The target is Elongator complex protein 6 from Dermatophagoides.

Target sequence: MLLKFQSLFELDKCRLIINTNRSPLISPFAFDLLLQQSVKNGQSILIVLLAQNLQHYSAVSMKCGINLKNYIDNGLVKVIDTFDYDTEIDSDQFVQNIESKLSVMPEKSIILIDDIQVFNSLGISARKTFLIIKKIQTILYKKQGKIFIGISMIQDDQSKWNLLINNLIFECDCWLDCDCPKTGYSQNINGILRCFNRSNQSNMELNYKISNRNIIFTKL

Starting minibinder sequence: MKKVSEMTPEEKRELERKLRKRIKSLIYELMENDEGDEEKSELQKLINEYARLYGFDDFKFLDF

Predicted starting complex, target first:
């Protein structure tokens, strides 16, 4: 049975959604599913592309029958493409770009950030990242908006970075945690999705498989 | 010292709310300071209590 992503996890009432990926071998899927469903619902979206460029997400969306370019051209989807791996990124200018775009977006707008771990790789401090996210929260909570943040989980010795990530998990309304399968290999399972939804205090664990144009969830 | 299995849904919500409030306060404090061994120790205790509340034994938050 195929389950609709947002209704399965009751995301309608969530303002902050955190998606953690615990292995580099796991293909993150939640960003793509939320983008696709939000576009189909006619929701105004800002996507912040840190880990993958726009060409990547356009190709993924096209496989699911969504021409992302059309929605960018008509203004439903706004893009901040900071796919720049050199050391020239100006974090203050990046924040101003996000603020200016969010400020003019309508009520109930959504921001999707694909992987904030990239900030750490670019040398942006955990404190600056913490403040950036607080500014986004301030703007979007006033607009009844939603925030999705993808995070590659990396155990390192940067204490404040780990505190930032833990804080986001404690603050969120829905925690989507992707991990490798617990039991031996199966061609029918790509990983395990754990979901905690704070509004109903539900905790569920599902196997998932990515196939063709779909993600299939099955109970463990 | 009440076990999670013995708690009503309302008791779990109230404990969760208290834990989140204190955890958030400690994280804000630690984000502002470069040192904080006592605050880190208390934060770890609160994170462990939070994990116990929701059965996150197979998940661990990041070390700090």
């Amino acid at each position: 049975m195929l389950l609709k992503f947002q209704s399965l996890f009751e995301l309608d009432k969530c303002r902050l959604i955190i998606n953690t990926n615990r292995s580099p071998l796991i293909s993150p899927f939640a960003f793509d599913l939320l983008l696709q469903q939000s576009v189909k619902n006619g929701q105004s979206i800002l996507i912040v592309l840190l880990a993958q460029n726009l060409q990547h997400y356009s190709a993924v969306s096209m496989k699911c029958g969504i021409n992302l370019k059309n929605y960018i051209d008509n203004g439903l989807v706004k893009v901040i493409d900071t796919f720049d791996y050199d050391t020239e990124i100006d974090s203050d200018q990046f924040v101003q770009n996000i603020e200016s775009k969010l400020s003019v977006m309508p009520e109930k707008s959504i921001i999707l950030i694909d992987d904030i771990q990239v900030f750490n790789s670019l040398g942006i401090s955990a404190r600056k990242t913490f403040l950036i996210i607080k500014k986004i929260q301030t703007i979007l909570y006033k607009k009844q908006g939603k925030i999705f943040i993808g995070i590659s989980m990396i155990q390192d010795d940067q204490s404040k970075w780990n505190l930032l990530i833990n804080n986001l998990i404690f603050e969120c309304d829905c925690w989507l945690d992707c991990d490798c399968p617990k039991t031996g290999y199966s061609q029918n399972i790509n990983g395990i999705l754990r979901c905690f939804n704070r509004s109903n205090q539900s905790n569920m664990e599902l196997n998932y498989k990515i196939s063709n144009r779909n993600i299939i969830f099955t109970k463990l | 010292m009440k076990k999670v299995s013995e708690m009503t849904p309302e008791e779990k919500r109230e404990l969760e709310r208290k834990l989140r409030k204190r955890i958030k306060s400690l994280i804000y404090e630690l984000m502002e300071n470069d040192e904080g061994d006592e605050e880190k120790s208390e934060l770890q205790k609160l994170i462990n209590e939070y994990a116990r509340l929701y059965g996150f034994d197979d998940f661990k938050f990041l070390d700090f």

Every structure and binding outcome here comes from computation, not from experiment.

Trial 1. Would one anticipate the binder's F61S variant to bind less well than the starting design?

Prediction: Yes, weaker binding is anticipated. In the binder's C-terminal loop, F61 rests against target N166, I169, F170 and W175. Serine only grazes target R22, N166 and I169, while binder L62 loses target M153 and I165. The ring probably fills a hydrophobic patch that a small polar group cannot cover. The starting design remains the incumbent, the best so far.

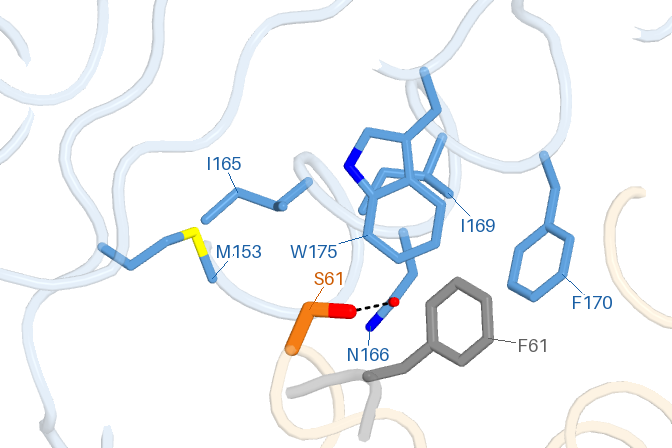
F61S, with the old side chain gray, the new one orange, and target M153, I165, N166, I169, F170 and W175 blue. The close-ups each come from a single predicted structure, whose polar contacts are dashed; the text follows the consensus of the predictions, so the two can differ.

Trial 2. Should F56P be avoided?

Prediction: Not necessarily; it is modelled as neutral. Binder loop residue F56 lies against target W175, F196 and N203. Proline keeps only N203, and binder Y54 also loses target F196. The ring's extra reach appears to add little here. The mutation is not kept.

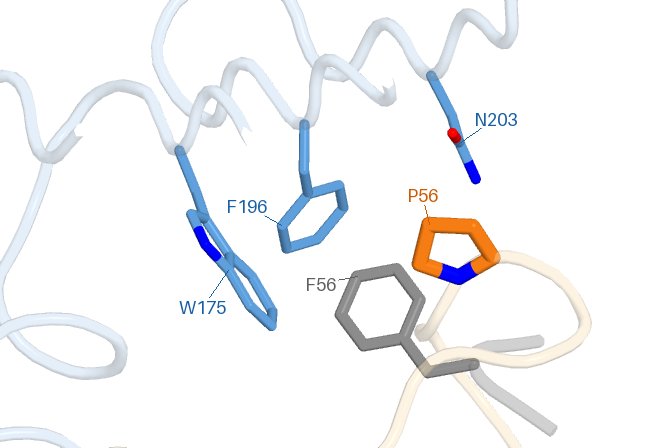
F56P beside target W175, F196 and N203.

Trial 3. How does the E32M variant bind compared with the incumbent?

Prediction: It is expected to bind far more tightly. In the binder's first helix, E32 forms a salt bridge with target R127. Methionine instead nestles against target R127, F130 and L131, and binder D34 takes up a salt bridge with that arginine. A flexible nonpolar chain likely suits this site because it covers hydrophobic surface while a neighbour pairs with the charge. E32M is carried forward.

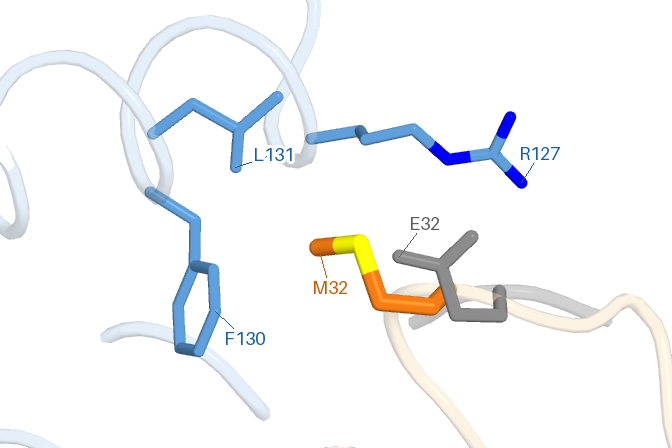
E32M beside target R127, F130 and L131.

Trial 4. Does the M31L variant show enhanced affinity over the incumbent?

Prediction: No, computed affinity is comparable. Binder M31, in the first helix, touches target A126, R127, F130, K160, L163 and L164. The shorter leucine retains F130, K160 and L163, along with a backbone hydrogen bond to K160, which may be the part of this patch that matters. The incumbent keeps M31.

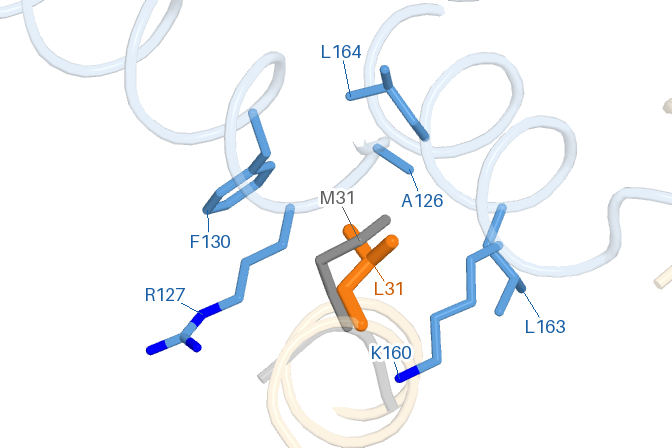
M31L among target A126, R127, F130, K160, L163 and L164.

Trial 5. Would one expect the I23V variant to bind less well than the incumbent?

Prediction: Yes, weaker binding is expected. Either side chain meets target F170 from the binder's first helix, but with valine, binder R20 loses target F170 and binder I27 loses target L163. Isoleucine's extra carbon may support a snug fit along the helix. I23 stays.

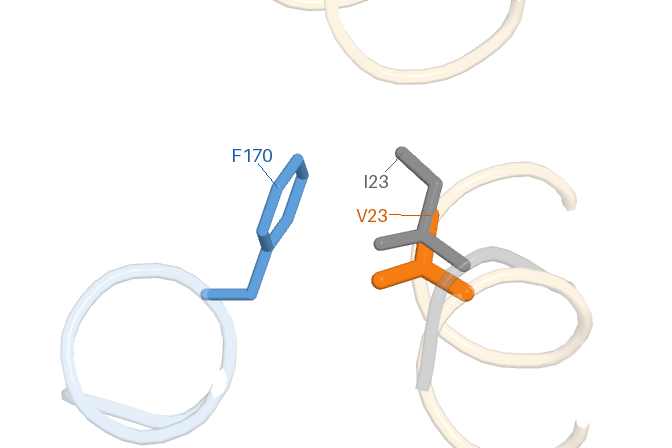
I23V next to target F170.

Trial 6. Should L62P be avoided?

Prediction: No, it boosts predicted binding. Binder loop residue L62 contacts target M153, N162 and I165, with a backbone hydrogen bond to N166. Proline preserves all of these and also settles against N166 and I169. Elsewhere, binder K60 reaches target R22 and binder K40 hydrogen-bonds to target S159, though some other contacts lapse. Proline restricts the backbone, which may hold the loop in a shape that fits. L62P joins E32M in the incumbent.

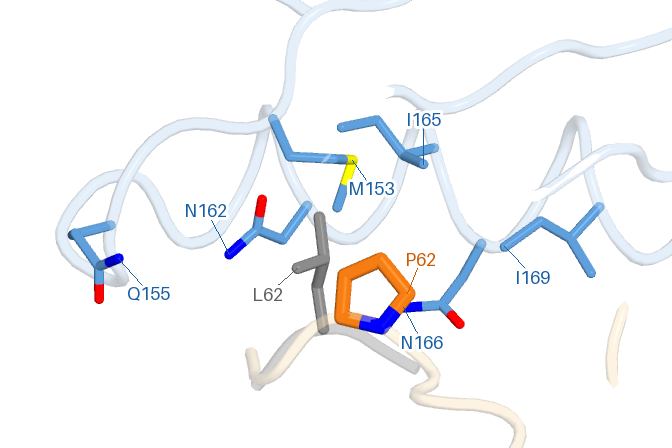
L62P among target M153, Q155, N162, I165, N166 and I169.

Trial 7. How does binding of the E16D variant compare with the incumbent's?

Prediction: It is modelled to bind about as well. From the binder's first helix, E16 makes a salt bridge with target R198. Aspartate carries the same charge on a shorter chain and scarcely reaches the arginine, so the bridge seems to contribute little. The mutation is set aside.

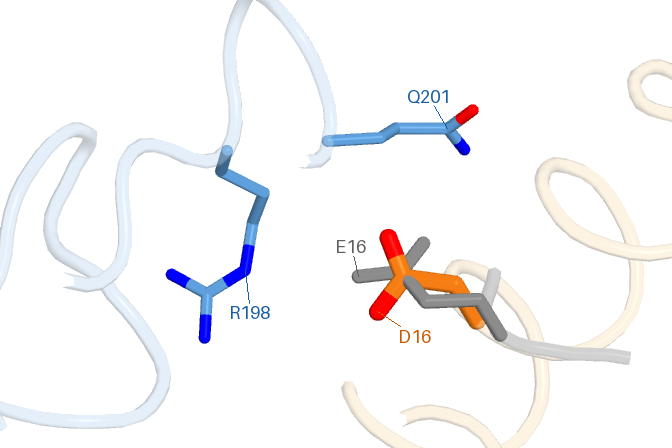
E16D with target R198 and Q201.

Trial 8. Does R20L enhance affinity over the incumbent?

Prediction: No, predicted affinity is similar. Binder R20, in the first helix, hydrogen-bonds to the backbone of target F170 and E171 and leans on F170 and R198. Leucine gives up the hydrogen bonds but still touches F170 and R198. Removing a positive charge from beside target R198 may offset the loss. R20 is retained.

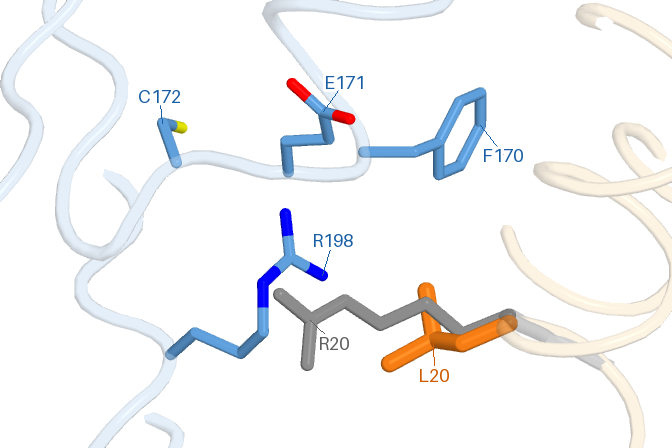
R20L near target F170, E171, C172 and R198.

Trial 9. Would one anticipate weaker binding from I23T than from the incumbent?

Prediction: Yes, a decline is anticipated. Threonine still meets target F170 from the first helix, as isoleucine does, but binder K24 loses that ring and binder P62 loses target I169. Threonine is both smaller and more polar. Since the nonpolar valine also falls short, lost bulk is the likelier common cause. The incumbent stands.

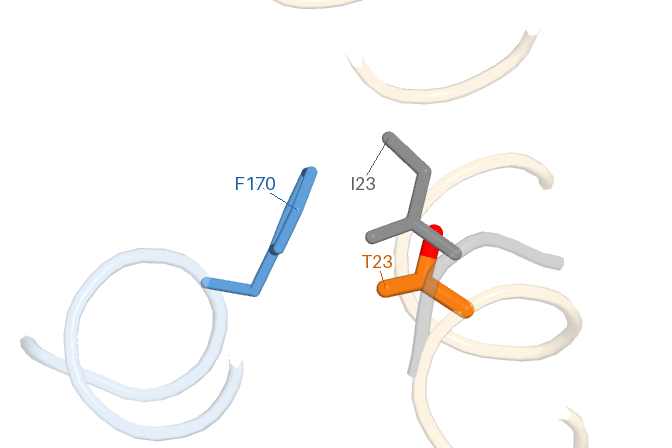
I23T next to target F170.

Trial 10. Should I47T be avoided?

Prediction: Yes, computed binding drops. I47, in the binder's second helix, presses on target F170, which threonine only skims. The hydrogen bonds from binder R20 to target E171 and from binder K40 to target S159 also disappear. The aromatic ring seems to need sizeable hydrophobic partners from both helices. I47 stays.

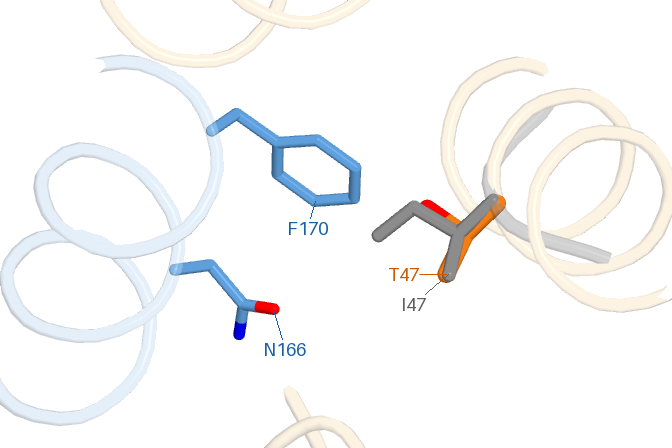
I47T with target N166 and F170.

Trial 11. How does the F64V variant bind relative to the incumbent?

Prediction: It is expected to bind much as the incumbent does. F64, the binder's last residue, touches target L163 and makes a backbone hydrogen bond to target S159. Valine has no lasting contact with the target. Chain ends are often mobile, which could explain why these interactions count for little. The mutation is not adopted.

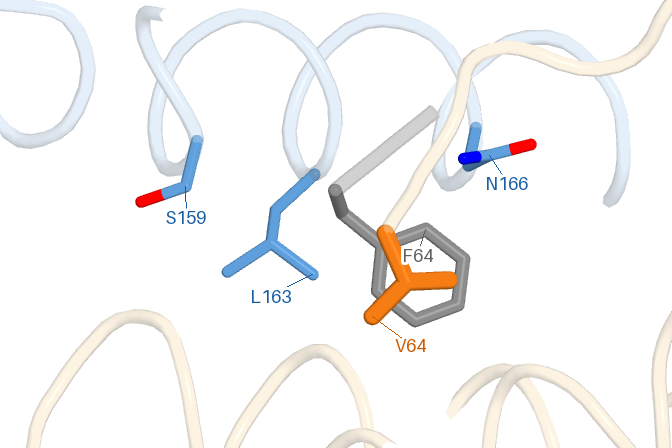
F64V with target S159, L163 and N166.

Trial 12. Does the L30M variant show higher affinity than the incumbent?

Prediction: No, modelled affinity is comparable. At this position in the binder's first helix, both leucine and methionine lie against target L163 and make a backbone hydrogen bond to target K160. Nonpolar chains of similar size appear interchangeable here. L30 remains.

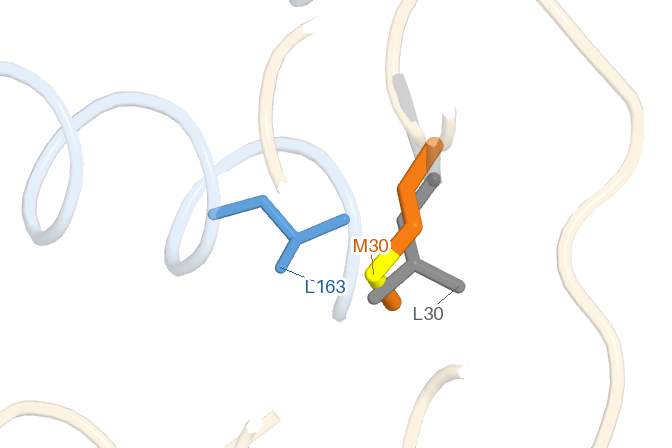
L30M next to target L163.

Trial 13. Would one expect the F59G variant to bind less well than the incumbent?

Prediction: Yes, far weaker binding is expected. Binder loop residue F59 spreads across target W175, R194, C195, F196 and N203, whereas glycine maintains no contact. The effect reaches the first helix, where binder R20 loses its hydrogen bonds to target F170 and E171. The ring probably anchors the loop, and glycine's flexibility may compound its removal. F59 is retained.

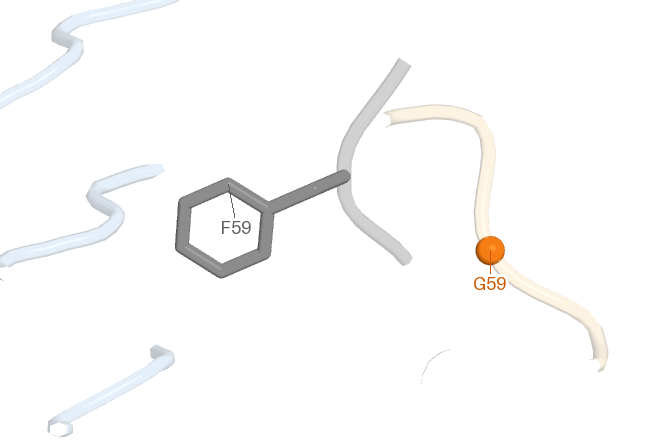
F59G, with the old binder laid onto the new pose and no target residue near enough to draw.

Trial 14. Should R20Y be avoided?

Prediction: Yes, predicted binding drops sharply. Tyrosine keeps arginine's contact with target F170 but loses target R198 and the hydrogen bonds to the target backbone. Along the same helix, binder K24 gains a salt bridge with target E171 yet leaves F170, and binder I27 leaves target L163. Leucine is tolerated without those hydrogen bonds, so the likelier problem is a bulky, rigid ring disturbing how the helix sits. The incumbent is unchanged.

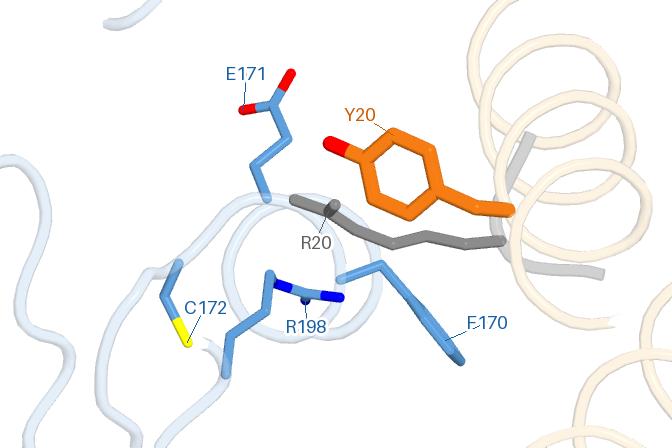
R20Y near target F170, E171, C172 and R198.

Trial 15. How does the I27H variant bind compared with the incumbent?

Prediction: It is computed to bind far more weakly. I27, in the binder's first helix, fits against target L163, N166 and N167. Histidine keeps these, adds F170 and hydrogen-bonds to N166 and N167, so its own contacts do not explain the result. Elsewhere, however, binder E16, K24 and K40 lose their links to target R198, F170 and S159, respectively. A polar ring may be costly to bury here, or may nudge the helix out of place. I27 stays.

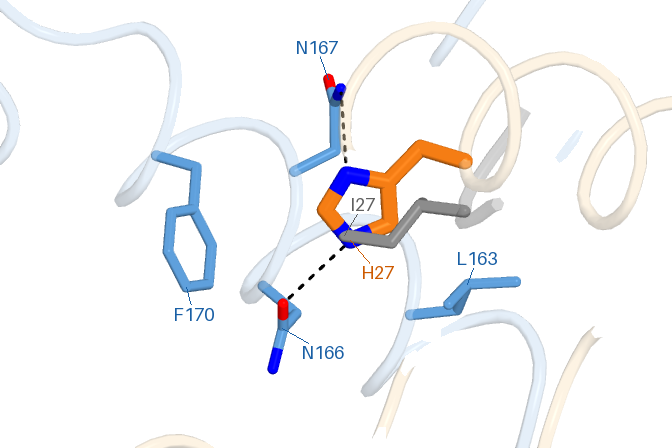
I27H among target L163, N166, N167 and F170.

Trial 16. Does the F56L variant show enhanced affinity over the incumbent?

Prediction: Yes, modelled affinity is enhanced. In the incumbent's loop, F56 touches target F196 and N203, and leucine does the same. Binder Y50 now also reaches target F196, while binder L30 loses its backbone hydrogen bond to target K160. Leucine may leave room for closer packing around F196 while still touching it, which proline at this position does not. F56L is carried forward.

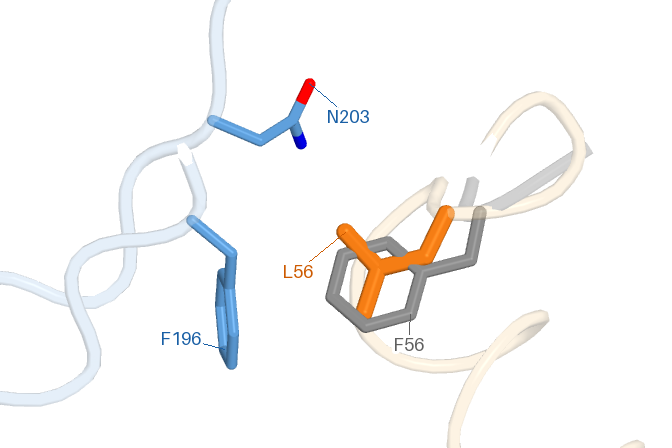
F56L beside target F196 and N203.

Trial 17. Would one anticipate the D58G variant to bind less well than the incumbent?

Prediction: No, comparable binding is anticipated. Binder loop residue D58 makes a backbone hydrogen bond to target R194 and sits near the similarly charged target E205. Glycine keeps the bond and removes the charge, suggesting that the backbone does the work here. The incumbent keeps D58.

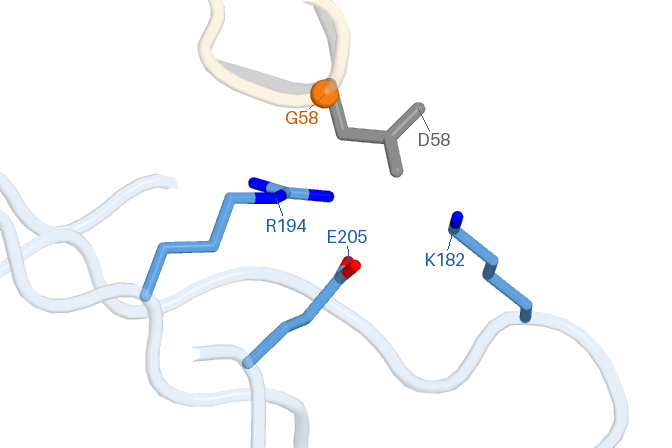
D58G with target K182, R194 and E205.

Trial 18. Should E16D be avoided now that the incumbent carries F56L?

Prediction: Not necessarily; it is again predicted to be neutral. In the first helix, glutamate's salt bridge with target R198 once more gives way to a glancing contact from aspartate. The same result in this background supports the view that the bridge is dispensable. The mutation is not kept.

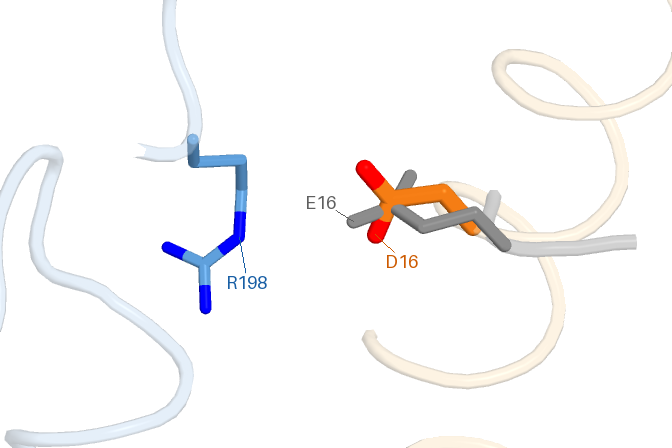
E16D with target R198.

The best design overall is E32M/F56L/L62P, which has a confidently modelled interface and is predicted to bind far better than the starting design.

Final sequence: MKKVSEMTPEEKRELERKLRKRIKSLIYELMMNDEGDEEKSELQKLINEYARLYGLDDFKFPDF

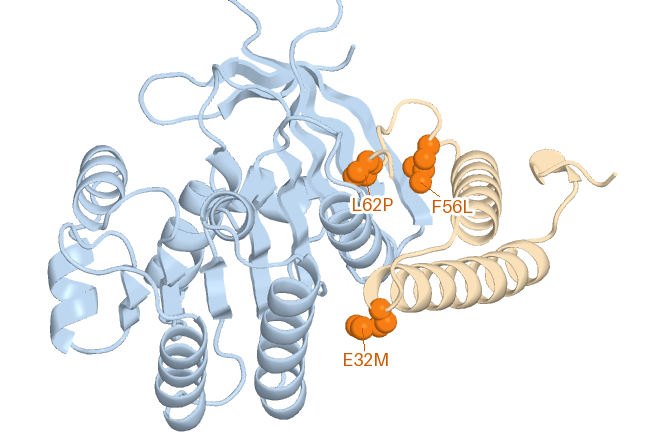
The whole final complex, with the target pale blue, the binder pale orange and the side chains that differ from the start as orange spheres.

The predictions favor a binder that covers this target's hydrophobic patches with well-fitted nonpolar side chains. On the binder's helices, they favor isoleucine at 23 and 47 against target F170, isoleucine at 27 against target L163, and methionine over glutamate at 32, beside target R127 and F130. In the binder's loop, they favor phenylalanine at 59 and 61 around target W175, leucine at 56 against target F196, and proline at 62 against target I165 and I169.

There appears to be latitude at binder positions 16, 30, 31, 58 and 64, at least for the mutations tried, and position 20 accepts arginine or leucine. The predictions argue against shrinking I23 or I47, stripping the ring from F59 or F61, and placing tyrosine at 20 or histidine at 27, even when the change brings a new salt bridge or hydrogen bond.